# Minibinder design against a Levilactobacillus Zn-dependent protease

The target is a Zn-dependent protease from Levilactobacillus.

Target sequence: MIIITASLVISLGASLTTTAQAKTYKTPSWGHWDSRTVTYSMSGSSKSYKKSWKTAIKRWNKTKIVHLKAAKAGHKADIALQSSAKLDTDGEKLYTGFTNYSFYRHTSALSEIVSAKSTLNRDLLTDYHYTKKQRANVATHELGHALGLSHSKDKKSVMYAKNRYKTIDHQDKKALTKAYANV

Starting binder: EEEEEDELEDFEFVVTKKGKPLKVFKGKLNKKQIEKHKKEIKELAGDDPDEYEMIIRAFNKVVDKVKKKKQ

The two are predicted to dock like this:
């Protein structure tokens, strides 16, 4: 679906010329997995950053809307959770975290997520002195993307694009409920 | 040459990087097209075997879903 793809590009990558949109205090959603049970692997993450991911997993599981669980040994996970020192620069911006995903278009209003990889940038988090709590907040934000949420305009949301300090807000829980309503 | 009578329902598989479309795969799925797309995924992943594994696994999932809807 071209419309869904264009929205994701504009919402995530466009600090640019996106036309003025009505301000929203609701976290938007773009997609969902085909199950509320979603598996993860942290094998690509260092020990210190595994703690950040574990915190993020607990936070999203506490919503009771999705059930993130570790993939069985030898099985590929739905979401790869990693940390890396070597990150692409995308023109003018460096990101403390980012999420890459793939999706399948079908007749539903939202895209079906088929893979996701969320990455924490070890060098930036270290260089800008993110605390363990703040690293967990970044991890929570990235895992929100991997579950189908978009950036919020509300600074109180974990999905606020520049979020360093906030965790899951009521609007984020509402967005997840809506995204998974028919799953 | 396309096979007119074997048109599957519309399929679109999108791979993103940082929320931007990196590659869009769409059209009919037959044996020739599946192999062509797998080669494109190999090129997309470059020399990164973990990236290849992630994308190819996702693509195979989509192929399976499209085949099941053909029933």
């Amino acid at each position: 679906m071209i419309i869904i793809t264009a929205s994701l590009v504009i919402s995530l990558g466009a600090s640019l010329t996106t036309t003025a949109q009505a301000k929203t205090y609701k976290t938007p959603s773009w997609g969902h997995w085909d199950s509320r049970t979603v598996t993860y692997s942290m094998s690509g993450s260092s020990k210190s950053y595994k703690k950040s991911w574990k915190t993020a997993i607990k936070r999203w599981n506490k919503t009771k809307i999705v059930h993130l669980k570790a993939a069985k040994a030898g099985h590929k996970a739905d979401i790869a959770l990693q940390s890396s020192a070597k990150l692409d620069t995308d023109g003018e911006k460096l990101y403390t975290g980012f999420t890459n995903y793939s999706f399948y278009r079908h007749t539903s209003a939202l895209s079906e997520i088929v893979s996701a990889k969320s990455t924490l940038n070890r060098d930036l988090l270290t260089d800008y002195h993110y605390t363990k709590k703040q690293r967990a907040n970044v991890a929570t934000h990235e895992l929100g993307h991997a579950l189908g949420l978009s950036h919020s305009k509300d600074k109180k949301s974990v999905m606020y694009a520049k979020n360093r300090y906030k965790t899951i807000d009521h609007q984020d829980k509402k967005a997840l409920t809506k995204a998974y309503a028919n799953v | 040459e396309e096979e007119e009578e074997d048109e599957l329902e519309d399929f679109e598989f999108v791979v993103t990087k940082k929320g931007k479309p990196l590659k869009v795969f769409k059209g009919k799925l037959n044996k020739k097209q599946i192999e062509k797309h797998k080669k494109e995924i190999k090129e997309l992943a470059g020399d990164d075997p973990d990236e290849y594994e992630m994308i190819i696994r996702a693509f195979n999932k989509v192929v399976d879903k499209v085949k099941k809807k053909k029933q």

Nothing here comes from the lab: structures and outcomes alike are computed predictions.

## 1. D10M and E53Q

For the D10M/E53Q mutant, we'd expect weaker binding than for the starting design, our first reference. Loop residue D10 only grazes target R105, and helix residue E53 lies against target K76. Removing acids near these basic residues may cost attraction, but the mutant has no reliable pose to confirm it.

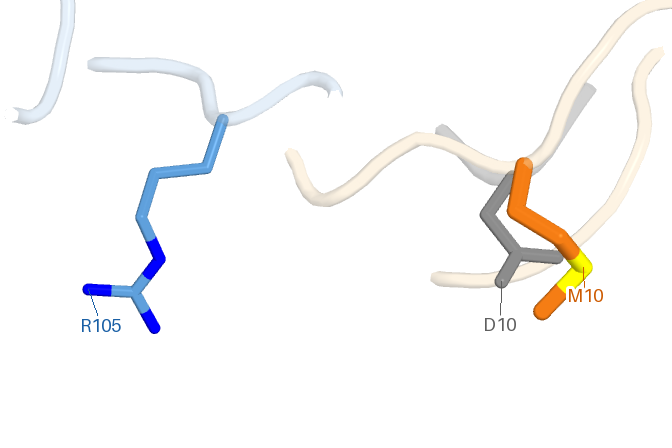
D10M beside target R105, with the old side chain gray, the new one orange and target residues blue. Throughout, dashed lines are the polar contacts of just the one model drawn; some don't hold up in repeat predictions, and the text doesn't count them.

## 2. M54F

The M54F mutant should bind less tightly than the reference. M54, in the binder's second helix, rests on target S115 and K117. The mutant cannot be placed with confidence, but a rigid ring plausibly fits this spot less well than flexible methionine.

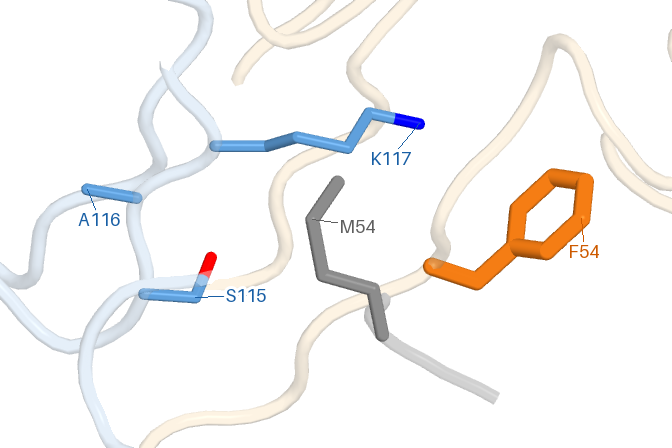
M54F laid onto the earlier design's pose, with target S115, A116 and K117.

## 3. P21E and K26E

It seems from the prediction that P21E with K26E is unfavorable to binding. P21, in the binder's second strand, contacts target V9, whereas E21 forms a salt bridge with target R105. Loop position 26 makes no lasting contact either way. The new ion pair may not repay the lost nonpolar contact, though the two changes cannot be separated.

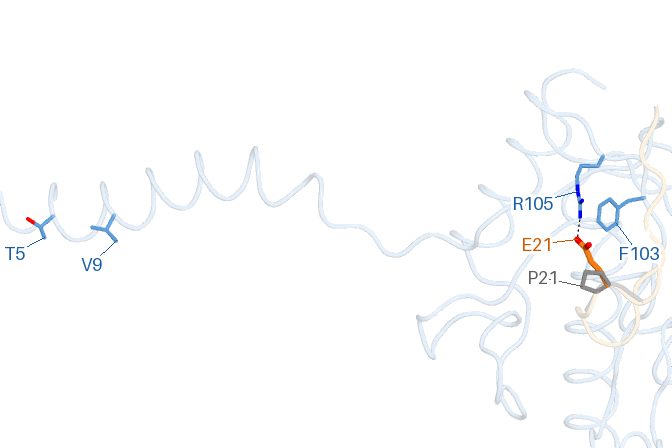
P21E with target T5, V9, F103 and R105.

## 4. F11D and K20E

Relative to the reference, F11D with K20E makes a better predicted binder, and this mutant becomes the reference. In the first strand, F11 leans on target Y104. D11 keeps that contact and also meets and hydrogen-bonds to target H106, suggesting that this site rewards a hydrogen-bond acceptor. E20 gives up K20's faint touch on target V9, and binder E12 stops packing against target R105. The new bond is a plausible source of the gain, but neither change is tested alone.

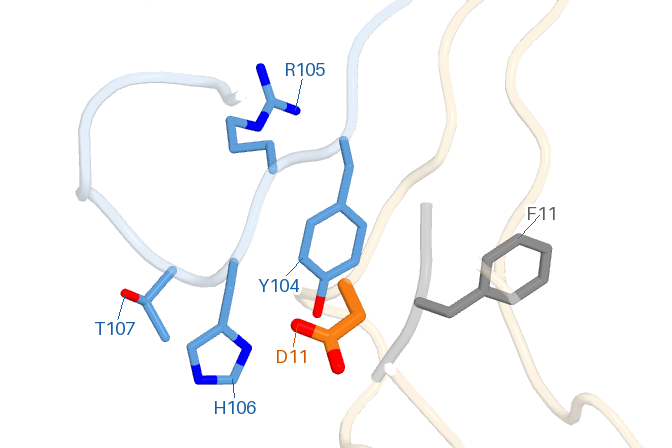
F11D with target Y104, R105, H106 and T107.

## 5. E51F and A58G

Probably, E51F and A58G leave the binder holding the target more tightly in the model, so both enter the reference. In the second helix, position 51 trades a salt bridge with target K117 for packing against target N100. A58 sits on target V114, while G58 only brushes S102, V114 and S115.

The pose shifts, and binder D50 and E53 take over pairing with target K117, D50 adding a backbone hydrogen bond. Glycine may let the helix settle differently while phenylalanine adds buried surface, but the credit belongs to the pair.

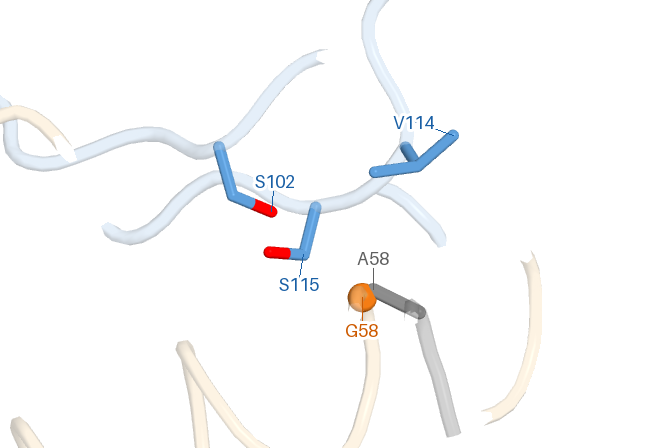
A58G with target S102, V114 and S115.

## 6. D10S and T16K

Computed for D10S with T16K: weaker binding than the reference. Position 10 stays marginal, near target R105 and H106. In the first strand, K16 keeps the main-chain pairing with target Y101 and reaches F103, but lacks the hydrogen bond from threonine's hydroxyl to the Y101 backbone. Binder K17 gains contact with target N100, while binder R57 loses its bond to the target A116 backbone. The missing hydroxyl is a reasonable suspect, although D10S may contribute.

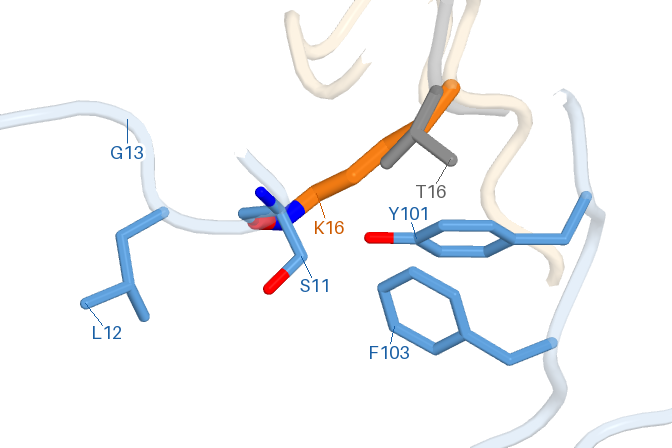
T16K with target S11, L12, G13, Y101 and F103.

## 7. F13Q and K69L

For the F13Q/K69L mutant, we'd expect far weaker binding than the reference's. F13, in the first strand, packs against target S102 and V114, while helix residue K69 barely reaches target H106. No dependable pose emerges. Putting a polar amide in place of a packed ring seems the likelier cause.

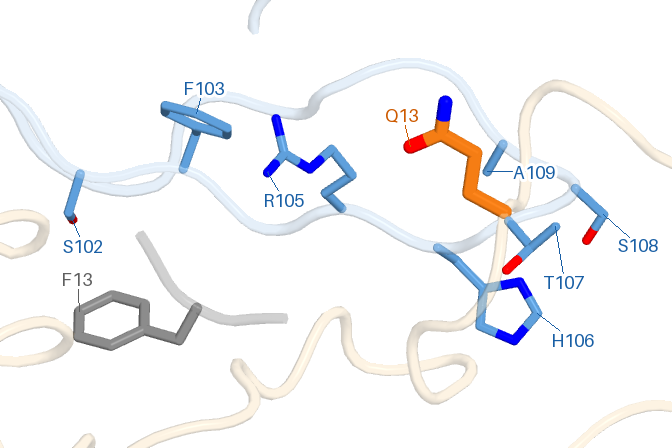
F13Q laid onto the earlier design's pose, with target S102, F103 and R105 through A109.

## 8. D11S and K18A

The D11S/K18A mutant should bind much less tightly than the reference. S11 still touches target Y104 but loses aspartate's hydrogen bonds to Y104 and H106. In the loop, A18 keeps the backbone bond to target N100 but cannot reach Y95 and F98, where lysine's long chain lies. Binder D50 and E53 also let go of target K117. Shortening side chains at both ends of the strand probably loosens its hold.

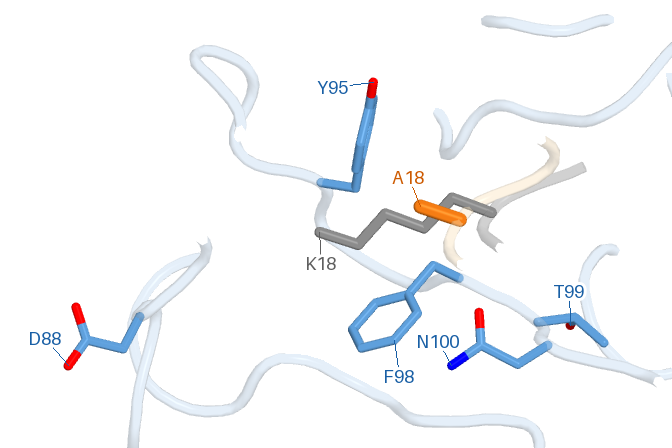
K18A with target D88, Y95, F98, T99 and N100.

## 9. G58P and K65A

It seems that G58P with K65A is strongly unfavorable to predicted binding. G58 lies close to target S102, V114 and S115, and K65 forms salt bridges with target D34 and E112. The mutant's pose is uncertain. Proline could distort the helix, and alanine cannot pair with acids, so either change could be responsible.

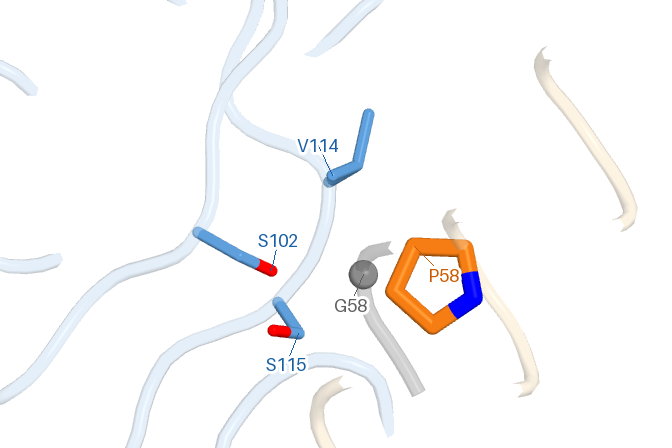
G58P with target S102, V114 and S115.

## 10. K65Y

Relative to the reference, K65Y makes a poorer predicted binder. Tyrosine packs against target Y104 but gives up the salt bridges to D34 and E112, and binder D50 and E53 lose their links to target K117. This lone change suggests that a positive charge serves the acidic patch better than a ring.

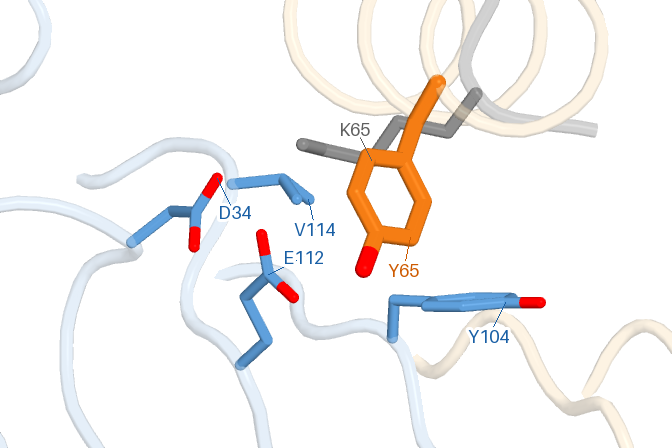
K65Y with target D34, Y104, E112 and V114.

## 11. D50E and K61I

Probably, D50E and K61I leave the modelled binder holding less tightly than the reference. In the second helix, E50 leaves target K117 to pack and hydrogen-bond with Q82. I61 still contacts target V114, but loses lysine's salt bridge to D78 and its bond to the V114 backbone. Binder R57 picks up a salt bridge with target D78, while binder E53 loses its own with K117. The new polar contacts apparently fall short of the old ones, with neither change isolated.

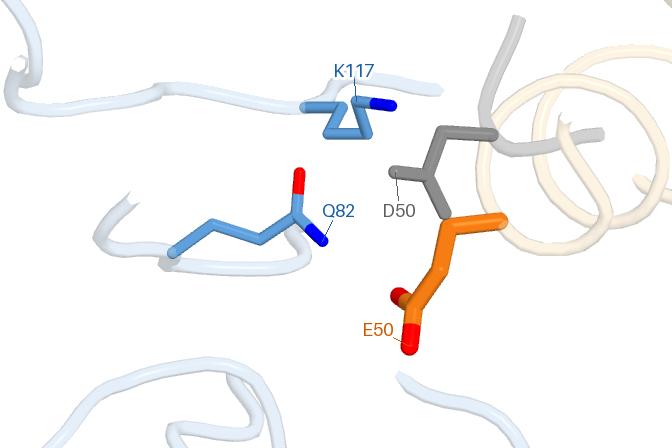
D50E with target Q82 and K117.

## 12. F13L

Computed for F13L: far weaker binding than the reference. Leucine only skims target S102, F103 and V114, where phenylalanine packs against S102 and V114. Binder D50 and E53 also release target K117, with E53 turning to K76. Being hydrophobic is apparently not enough here; the ring's size and flat shape seem to matter.

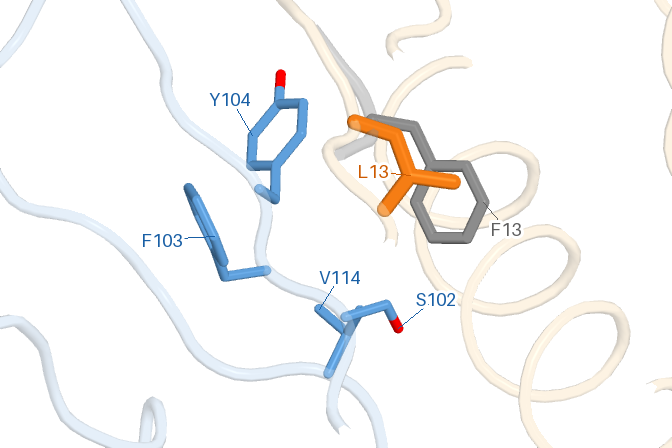
F13L with target S102, F103, Y104 and V114.

## 13. R57M

For the R57M mutant, we'd expect stronger binding than the reference's, and it becomes the new reference. Helix residue R57 lies against target K76 and S115 and hydrogen-bonds to the backbones of A77, D78 and A116. Methionine forgoes those bonds and packs against K76, D78 and S115. It may gain by filling the space without placing a positive charge beside target K76.

Elsewhere, binder D10 gains main-chain pairing with target T107, binder K17 contacts target N100, and binder D48 replaces D50 in a salt bridge with target K117. These adjustments may also help.

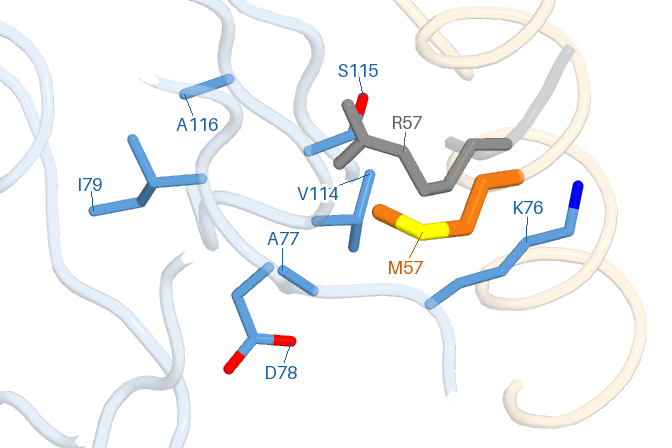
R57M with target K76 through I79 and V114 through A116.

## 14. F13M

The F13M mutant should bind far less tightly than the reference. It yields no trustworthy pose. As with leucine, a nonpolar chain appears unable to replace the ring against target S102 and V114.

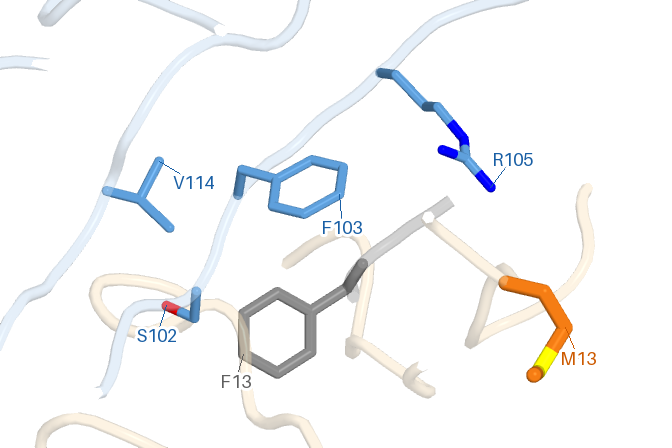
F13M laid onto the earlier design's pose, with target S102, F103, R105 and V114.

## 15. F13G and V14I

It seems that F13G with V14I is highly unfavorable to predicted binding. Glycine removes the ring from target S102 and V114, while isoleucine enlarges V14, which packs and pairs its backbone with target F103. The mutant has no clear placement. Given the other results at position 13, the missing ring could suffice, so little is learned about isoleucine.

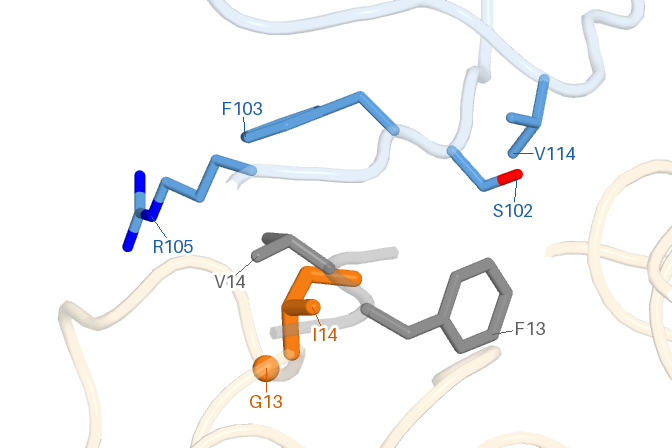
V14I and F13G laid onto the earlier design's pose, with target S102, F103, R105 and V114.

## 16. K18F

Relative to the reference, K18F makes a much poorer predicted binder. In this reference, K18 lies along target Y95 and F98, forms a salt bridge with D88 and hydrogen-bonds to the D88 backbone. Phenylalanine keeps the packing and adds target D90, but loses those polar links and the main-chain bond to T99. Binder D48 also parts from target K117. The site seems to want both lysine's long nonpolar stem and its charged tip.

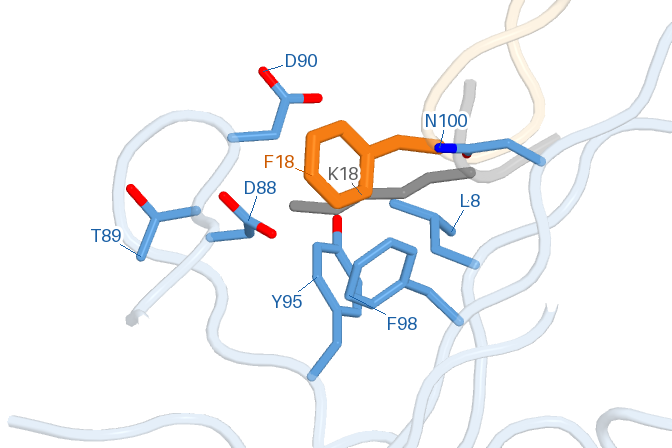
K18F with target L8, D88, T89, D90, Y95, F98 and N100.

## 17. V14A

Probably, V14A leaves the binder with a far weaker predicted hold than the reference. The model gives no reliable pose. Alanine offers less surface to target F103 and favors strand conformations less than valine does, so both packing and backbone pairing may suffer.

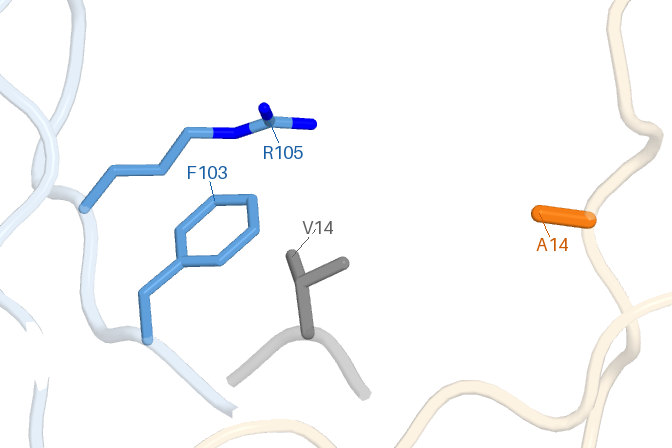
V14A laid onto the earlier design's pose, with target F103 and R105.

## 18. D11F and M54K

Computed for D11F with M54K: much weaker binding than the reference. Restoring F11 removes the hydrogen bonds to target Y104 and H106, leaving only light contact. M54 packs against target N100, Y101 and S115 through K117. K54 keeps the backbone bond to S115 but turns toward target A80 and the backbones of A77 and D78. Binder D10, T16 and K18 also lose contacts. Either change could matter, as both abandon established interactions.

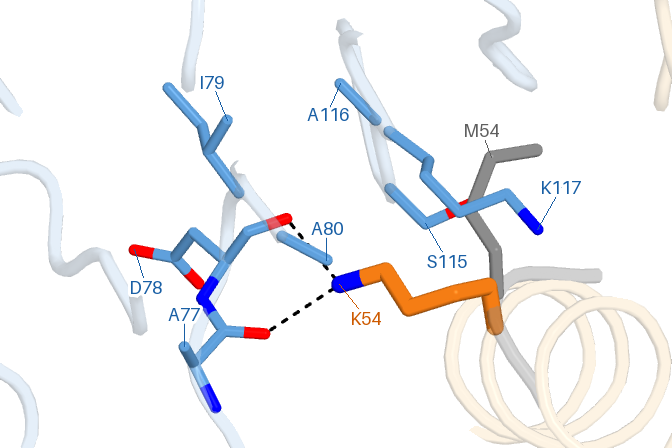
M54K with target A77 through A80 and S115 through K117.

## The best design

The best design is mutant 13, which carries F11D, K20E, E51F, R57M and A58G. Its modelled interface is confident, and it is predicted to bind far better than the start.

Final binder: EEEEEDELEDDEFVVTKKGEPLKVFKGKLNKKQIEKHKKEIKELAGDDPDFYEMIIMGFNKVVDKVKKKKQ

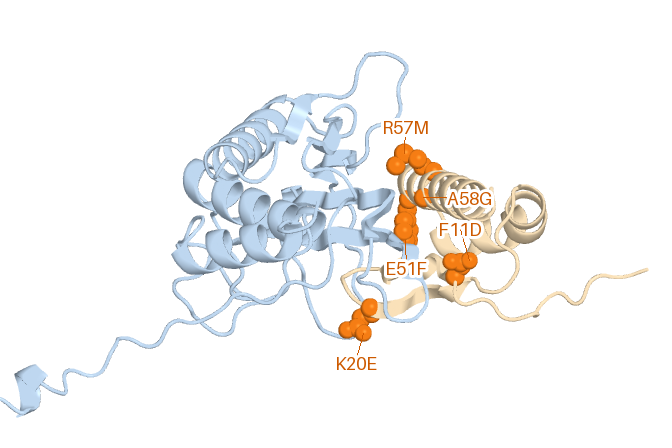
The final complex, with the target pale blue, the binder pale orange and side chains that differ from the start as orange spheres.

## What this target wants

The predictions favor a binder strand paired through E12, V14 and T16 with target R105, F103 and Y101. Along it, they favor phenylalanine at 13 against target S102 and V114, and valine at 14 against F103. Lysine suits the following loop at 18, where it can span target Y95 and F98 to reach D88. Aspartate at 11 and threonine at 16 supply side-chain hydrogen bonds, though their support comes only from paired changes.

On the helix, the predictions favor flexible, nonpolar methionine at 54 and 57, near target S115, and lysine at 65 for target D34 and E112. Lysine at 61, facing target D78, is supported less directly, and F51 and G58 are supported only together. An acid near target K117 recurs, but its position can vary.

The changes to avoid are replacing the ring at 13, shrinking 14, and putting rings at 18, 54 or 65. Proline at 58 and lysine at 54 are also suspect. Extra polar contacts are not a goal in themselves: position 57 fares better in the predictions after trading hydrogen bonds for nonpolar packing.